# Nanobody variants against the DndE surface

The binder covered a mostly helical surface of the DNA sulfur modification protein DndE from Gammaproteobacteria, where hydrophobic side chains lay among charged ones. It was a 118-residue nanobody (VHH), numbered here sequentially along its chain rather than by an antibody scheme.

Target sequence: MLPTRGLKLTKETEELLRRLKLKAKVTPNVVSRLAFFKSVESGYRYHDPSIKLDGSLVLDKVTWLGDLTLVIDCTLKMLYPSLDSKELEKAWATHVQHGVKTLRSAKSLVDIV

Starting nanobody: QVQLVESGGGLVQAGGSLRLSCVVSGSSLSNSPMGWYRQAPGKQRELVAAIIGDNLLAYVDSVKGRFTISKDNAKKTVYLQMNSLKPEDTADYFCNLNNLLSLRGFVWGQGTQVTVSS

Structure prediction before any mutation:
């Protein structure tokens, strides 16, 4: 299970989400959920534990994940059954980062507005 | 407007099988995580299974190996095949779609009752 409190992303991911909010008027939480699922669907997988979760925005699990909390927890447990909560946070943040970089280059976000 | 209609519930003896269907109208199934949830009287609604994209299937431990989620994109239908049913599987079953591209994105069906008798 992801930690219930104190979840954060990388600084780089936070900056990308902030720019997308300004450009496309979508909230970071919504974009992070879309990014997560786009990343897992692509076949990309977490395997680099050196990622640093150095973002300044620290939110509860339910604030980040919203109504997808149970689905995202279940997906992470299925993909990474041996990871503990701290490693799962890294996996989640990795998927968000990967997905945001993919979404930034795609025109699909323009159609949201 | 997105609408979800569940069907296939009913009364079955323990060890039996049921197949639930969820027909989606007003949206594509692509890029929308879909799931089955259940709620027993007096309990919180819990996730049972989810399908993400076409191939990524997730199950809670209590149903793993007994239940199978699948979808048919052409029929806009999501299925839950429930085998080896137990009395503790008795609940209202709800289909859910999360449209990740919409700020209002979380849609539920009306539910279908499954009762497993011992």
């Amino acid at each position: 299970m992801l930690p219930t409190r104190g979840l954060k992303l990388t600084k780089e991911t936070e900056e990308l989400l902030r720019r997308l909010k300004l450009k496309a008027k979508v909230t970071p939480n919504v974009v992070s959920r879309l990014a997560f699922f786009k990343s897992v669907e692509s076949g990309y997988r977490y395997h680099d534990p050196s990622i640093k979760l150095d973002g300044s925005l620290v939110l509860d699990k339910v604030t980040w994940l919203g109504d997808l909390t149970l689905v995202i927890d279940c997906t992470l447990k299925m993909l990474y059954p041996s990871l503990d909560s701290k490693e799962l946070e890294k996996a989640w943040a990795t998927h968000v980062q990967h997905g945001v970089k993919t979404l930034r280059s795609a025109k699909s976000l323009v159609d949201i507005v | 407007q997105v609408q979800l209609v569940e069907s296939g519930g009913g009364l079955v003896q323990a060890g039996g099988s049921l197949r639930l269907s969820c027909v989606v109208s007003g949206s594509s199934l692509s890029n929308s995580p879909m799931g089955w949830y259940r709620q027993a009287p007096g309990k919180q609604r819990e996730l049972v299974a989810a399908i993400i994209g076409d191939n990524l299937l997730a199950y809670v431990d209590s149903v793993k190996g007994r239940f199978t989620i699948s979808k048919d994109n052409a029929k806009k239908t999501v299925y839950l095949q429930m085998n080896s049913l137990k009395p503790e599987d008795t609940a209202d079953y709800f289909c859910n779609l999360n449209n990740l591209l919409s700020l209002r994105g979380f849609v539920w069906g009306q539910g279908t009752q499954v009762t497993v008798s011992s």

At the start, the binder's CDR1 touched target F37 and K38, while CDR2 spread over target F37, V40, E41, V71, C74, T75 and M78. CDR3 met target V30, R33, L34, D67, L68 and I112, and framework L47 rested on target L70, V71 and C74.

All structures and effects here are computational: a prediction, not an experiment, decided how each variant fared. Every variant was made from and compared with the current lead, initially the starting nanobody.

## G53->Y + L56->I + L57->D

This CDR2 variant was predicted to bind far worse and was dropped. Binder L56 had packed on target V40 and M78, while G53 and L57 only grazed target E41 and M78, respectively. The variant had no reliable pose, so its contacts could not explain the loss.

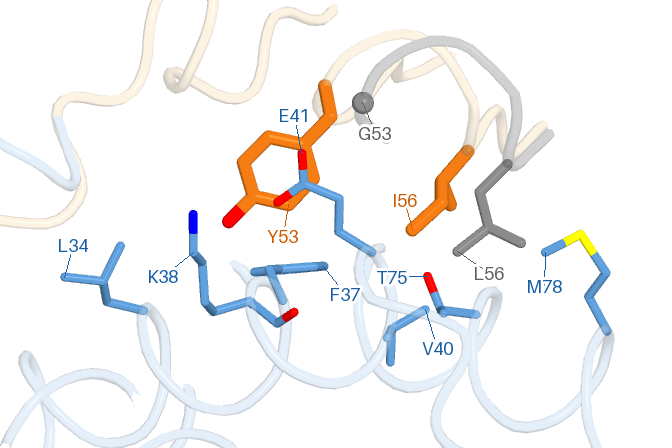
L56->I and G53->Y near target F37, V40, E41 and M78, with old side chains gray, new ones orange and target residues blue. Dashes in these pictures mark polar contacts in a single prediction; the text goes by what most predictions agree on, which may be fewer bonds.

## G53->L + D54->E + A58->V

Predicted binding was improved, and this variant became the current lead. Where glycine had offered no side chain, binder L53 packed on target F37, K38 and E41. Binder E54 and N55 gained backbone hydrogen bonds to target E41, although I52 lost its contact there. V58 touched target C74 as alanine had. Added packing and hydrogen bonding plausibly helped, but no mutation could be credited alone.

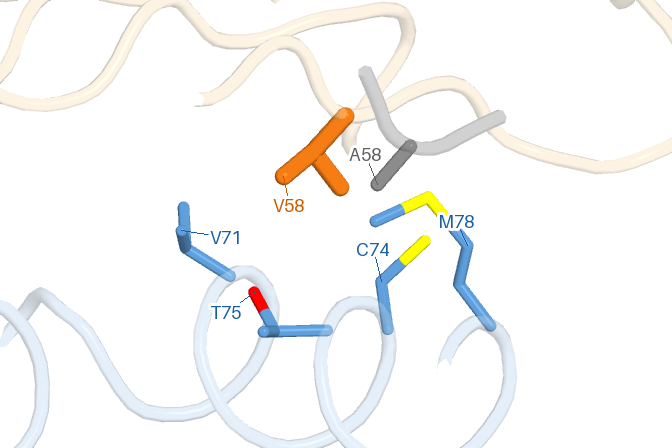
A58->V beside target V71, C74, T75 and M78.

## P33->R + L56->D + N98->D

The modelled interaction got much weaker, and no dependable pose emerged. In the current lead, binder P33 and N98 lay by target L68, and L56 covered target V40 and M78. Placing charges against these nonpolar side chains may have been costly, since charged groups favor contact with water.

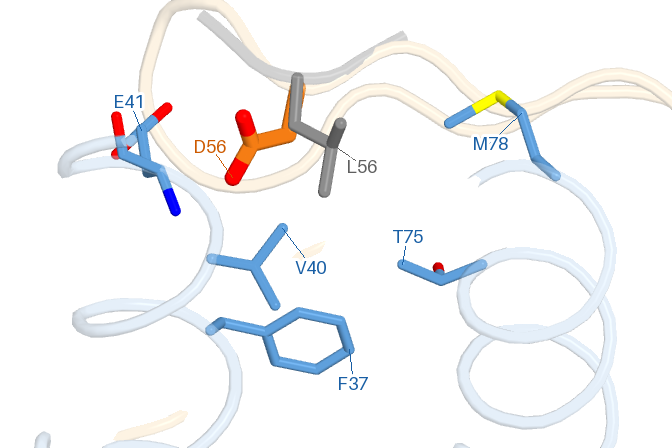
L56->D, laid onto the earlier design's pose, near target F37, V40, E41 and M78.

## I52->F

This single CDR2 mutation was predicted to weaken binding. Binder I52 had packed on target F37, and the larger ring also reached target E41, V71 and T75. Binder L56 gained contact with target E41, but L53 lost target F37. The ring may have crowded its neighbor, so touching more residues did not mean fitting better.

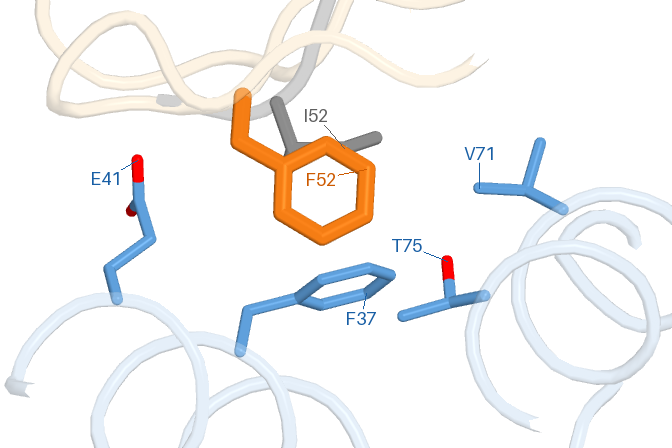
I52->F among target F37, E41, V71 and T75.

## L53->W + N98->A + F106->R

The variant was predicted to bind more weakly. Binder W53 kept leucine's partners and added target L34, and R106 formed a salt bridge with target D67. However, A98 largely let go of target L68, and binder E54 and N55 lost their backbone hydrogen bonds to target E41. Those losses may have outweighed the gains.

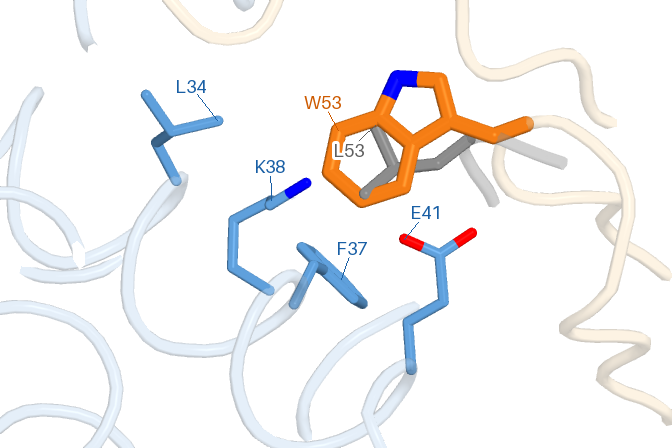
L53->W beside target L34, F37, K38 and E41.

## Y59->F

Predicted binding was essentially unchanged, and the current lead stayed. Both rings at this CDR2 position only brushed target C74, suggesting that the tyrosine hydroxyl contributed little.

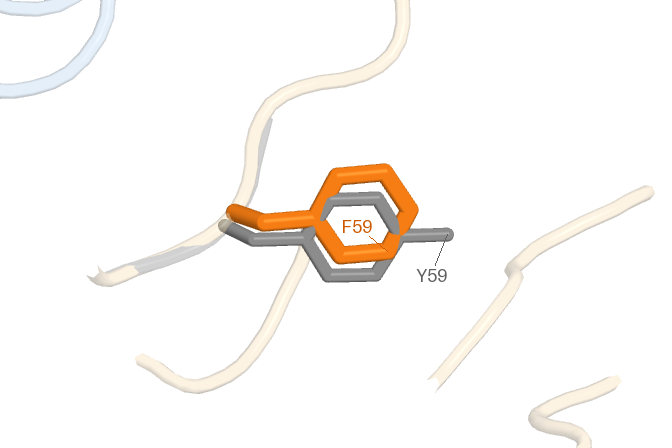
Y59->F, with no target residue close enough to be drawn.

## F106->E

The variant was predicted to bind about as well as the current lead and was not kept. Glutamate packed on target D67 as phenylalanine had, while bringing a like charge close to it. That this was tolerated suggested that the CDR3 side chain here mattered little.

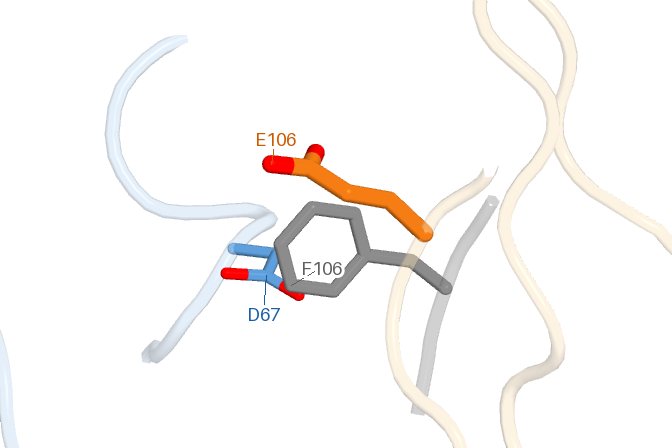
F106->E next to target D67.

## A50->L + I52->V + Y59->N

These CDR2 mutations were predicted to weaken binding greatly. Binder A50 had packed on target V71 and I52 on target F37, while Y59 was peripheral. Leucine may have been too large for the alanine's space, or valine too short, but the pose was too uncertain to tell.

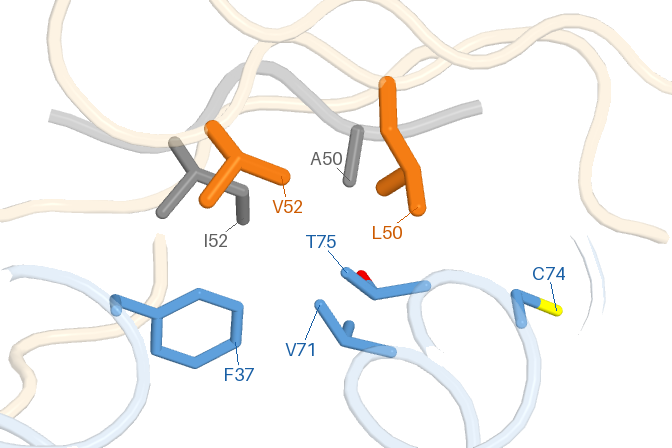
I52->V and A50->L near target F37, V71, C74 and T75.

## N55->Y + V58->W + L100->Y

Predicted binding was sharply reduced, with no trustworthy pose. Binder N55 had made a backbone hydrogen bond to target E41, V58 had packed on target C74, and L100 on target L34. Large aromatic rings at these occupied sites may simply not have fitted.

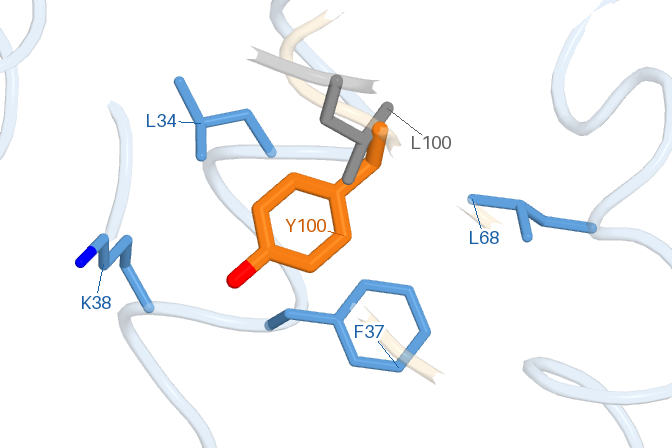
L100->Y near target L34, F37, K38 and L68.

## L101->P

This CDR3 variant was predicted to bind worse. In the current lead, binder L101 packed on target V113, whereas proline met target I112. Proline's shorter reach and constrained backbone may have suited this hydrophobic end of the target less well.

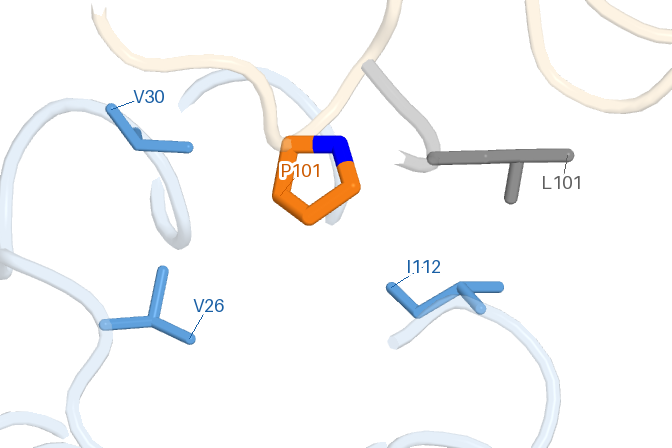
L101->P near target V26, V30 and I112, with the old binder laid onto the new pose.

## L56->I + V58->T + Y59->F + F106->G

The modelled interaction got weaker. Binder I56 packed on target F37, V40 and E41, but lacked leucine's contact with target M78 and its backbone hydrogen bond to target E41. T58 still met target C74, F59 remained marginal, and G106 replaced packing on target D67 with a backbone hydrogen bond. As Y59->F had been neutral alone, the cost probably lay among the other mutations.

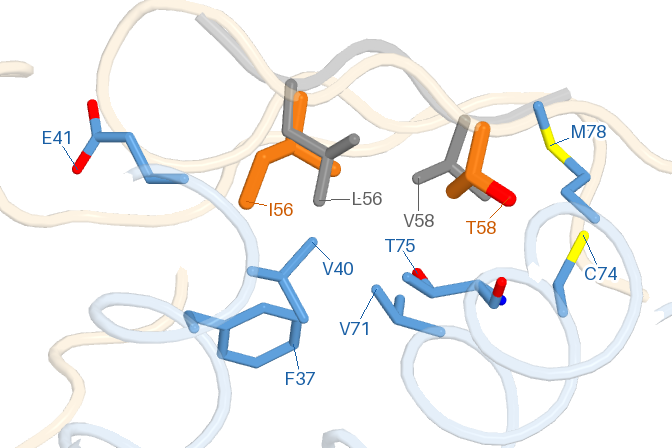
L56->I and V58->T near target F37, V40, E41, C74 and M78.

## L57->F + V58->I + L101->I

This combination was predicted to bind much more weakly. Binder F57 stayed at the fringe of target M78, I101 kept target V113, and I58 extended from target C74 to T75 and M78. These contacts did not explain so large a loss.

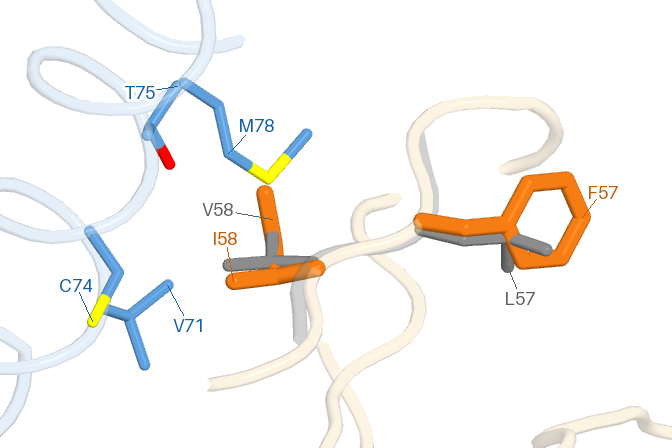
V58->I and L57->F near target V71, C74, T75 and M78.

## P33->V

This CDR1 mutation was predicted to strengthen binding and was carried into the current lead. Proline had only skimmed target L68, whereas valine packed on target F37, L68 and V71. Binder V58 also gained target M78, and F106 gained target L68. Made alone, the mutation could take the credit, probably because its compact, branched side chain filled a hydrophobic gap.

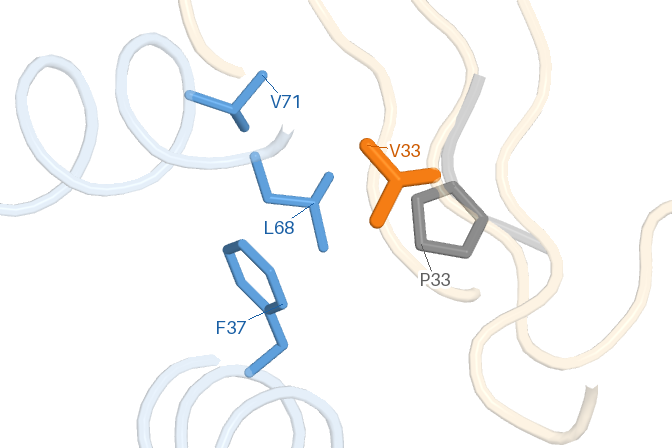
P33->V among target F37, L68 and V71.

## V33->L + L53->G + N98->V + L101->F

Predicted binding fell steeply. Binder L33 kept target F37 and V71 but lost L68, which V98 also scarcely reached. G53 gave up leucine's packing, N55 lost its hold on target E41, and I52 left target V71. F101 retained target I112. Thinner packing around target F37 and L68 was a likely contributor.

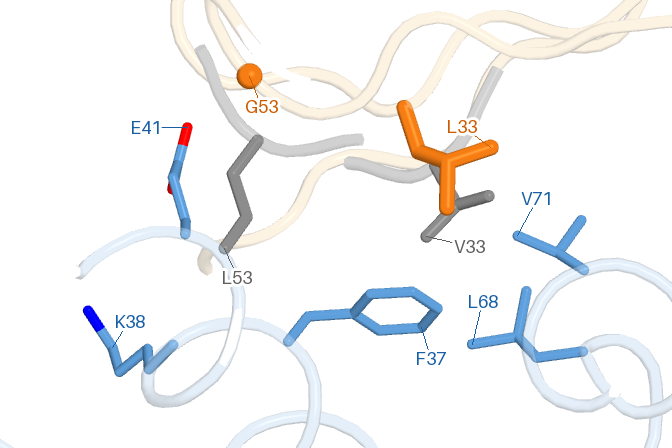
V33->L and L53->G near target F37, K38, E41, L68 and V71.

## L53->K + Y59->N + L103->H

The variant was predicted to bind worse. Binder K53 formed a salt bridge with target E41, but leucine's packing disappeared, along with the backbone hydrogen bonds from binder E54 and N55. H103 lost target V30, and N59 remained peripheral. Neither the charge pair nor new contacts with target L70 and V113 appeared to compensate.

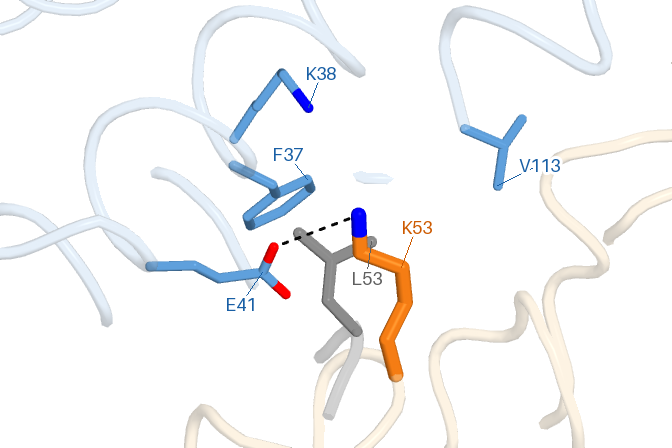
L53->K near target F37, K38, E41 and V113.

## S32->T + N55->S + R104->K + F106->G

The modelled interaction got stronger, and all these mutations entered the current lead. Binder S55 kept the backbone hydrogen bond to target E41 and added another, as suits a hydroxyl beside a carboxylate. G106 traded packing on target D67 and L68 for a backbone hydrogen bond to D67. Positions 32 and 104 had no steady contact before or after, while binder L56 gained target E41 and L103 gained target T27. The serine was a plausible contributor, but was never tested alone.

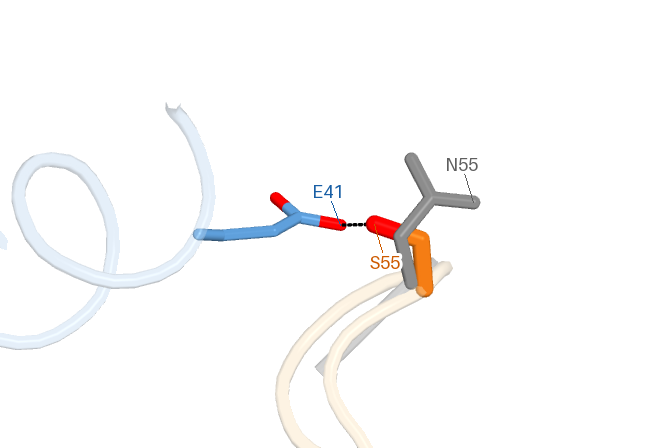
N55->S beside target E41.

## L53->S + V58->A + G106->F

This variant was predicted to bind far more weakly. Binder S53 hydrogen-bonded to target E41 but left F37 and K38, and binder E54 and S55 lost their hydrogen bonds to E41. A58 hardly reached target C74, T75 and M78, which valine had covered. F106 packed on target D67 without glycine's backbone bond. The smaller CDR2 side chains probably left the interface underfilled.

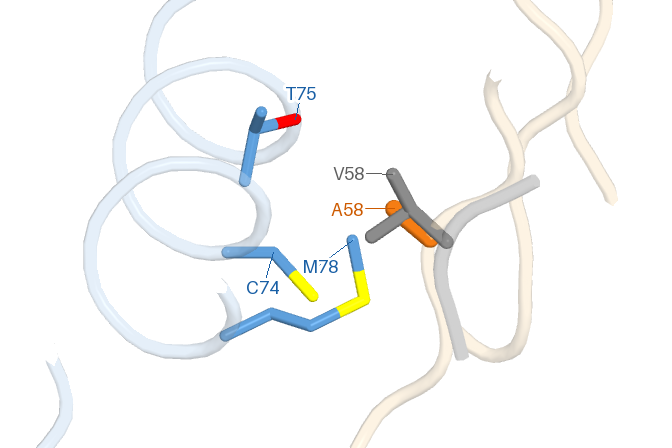
V58->A beside target C74, T75 and M78.

## L53->S + L100->F + L101->Y

Predicted binding was greatly reduced. The new CDR3 rings kept the leucines' partners: target L34 and F37 for F100, and target L34 and I112 for Y101. Binder S53 again exchanged leucine's packing for a hydrogen bond to target E41, and E54 and S55 again lost theirs. The repetition suggested that L53 helped position the loop, although the rings may have had costs too.

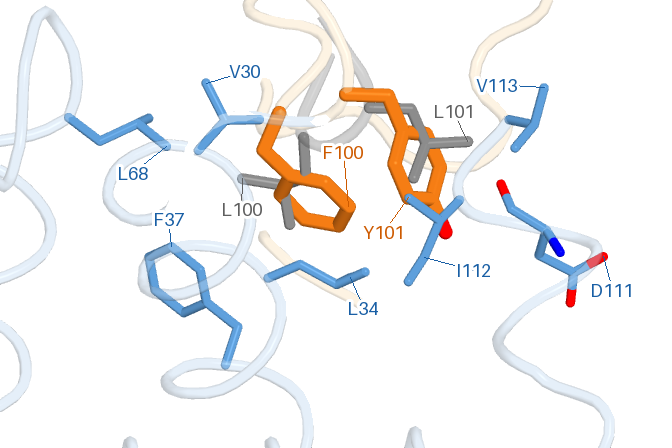
L100->F and L101->Y near target V30, L34, F37 and I112.

## L57->T + L103->P + K104->N

The modelled interaction stayed about the same, so the current lead was retained. Binder T57 barely met target M78, like leucine before it, and position 104 still had no steady contact. P103 lost target T27 and only grazed V30. Binder L100 gained target R33, while L56 lost target E41. These edge positions seemed to tolerate change.

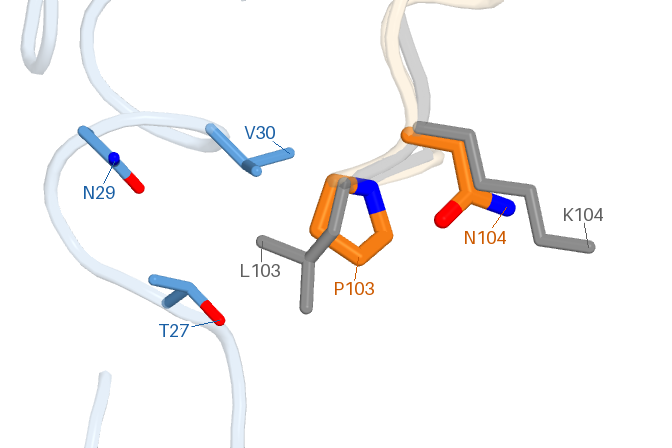
L103->P and K104->N near target T27, N29 and V30.

## The resulting design

The best design carried S32->T + P33->V + G53->L + D54->E + N55->S + A58->V + R104->K + F106->G. It was predicted to bind far better than the starting nanobody, with a confidently modelled interface.

Final nanobody: QVQLVESGGGLVQAGGSLRLSCVVSGSSLSNTVMGWYRQAPGKQRELVAAIILESLLVYVDSVKGRFTISKDNAKKTVYLQMNSLKPEDTADYFCNLNNLLSLKGGVWGQGTQVTVSS

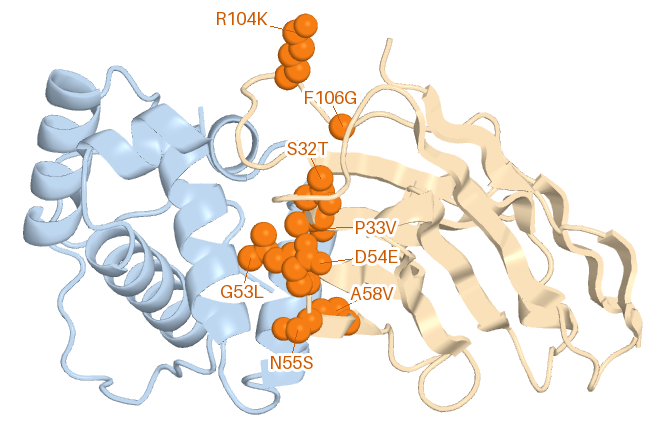
The whole final complex, with the target pale blue, the binder pale orange and side chains that differ from the start as orange spheres.

## What this target wants from a binder

The predictions favored closely fitted aliphatic side chains on the target's hydrophobic face. Valine at binder position 33, against target F37, L68 and V71, was the only gain traced to a single mutation. Beside it, binder I52 was preferred to phenylalanine, and L47 and A50 also covered target V71. Binder V58 sat on target C74, T75 and M78, L56 on target V40, and L100 and L101 on target L34, F37 and I112. Every variant replacing V58, L56, L100 or L101 was predicted to bind worse, though only L101->P was tested alone.

Around target E41, the predictions favored leucine at binder position 53, with hydrogen bonds from the E54 backbone and a small polar S55. Variants that replaced L53 repeatedly lost hydrogen bonding from these neighboring positions. The final interface also included binder N31 bonded to target K38, framework D61 paired with target K77, N98 against target L68, and the G106 backbone bonded to target D67.

Binder positions 57, 59, 103, 104 and 106 accepted some substitutions with little predicted effect. The predictions argued against large aromatic rings at the closely packed positions, charges facing the hydrophobic patch, and giving up packing or hydrogen bonds for a new salt bridge.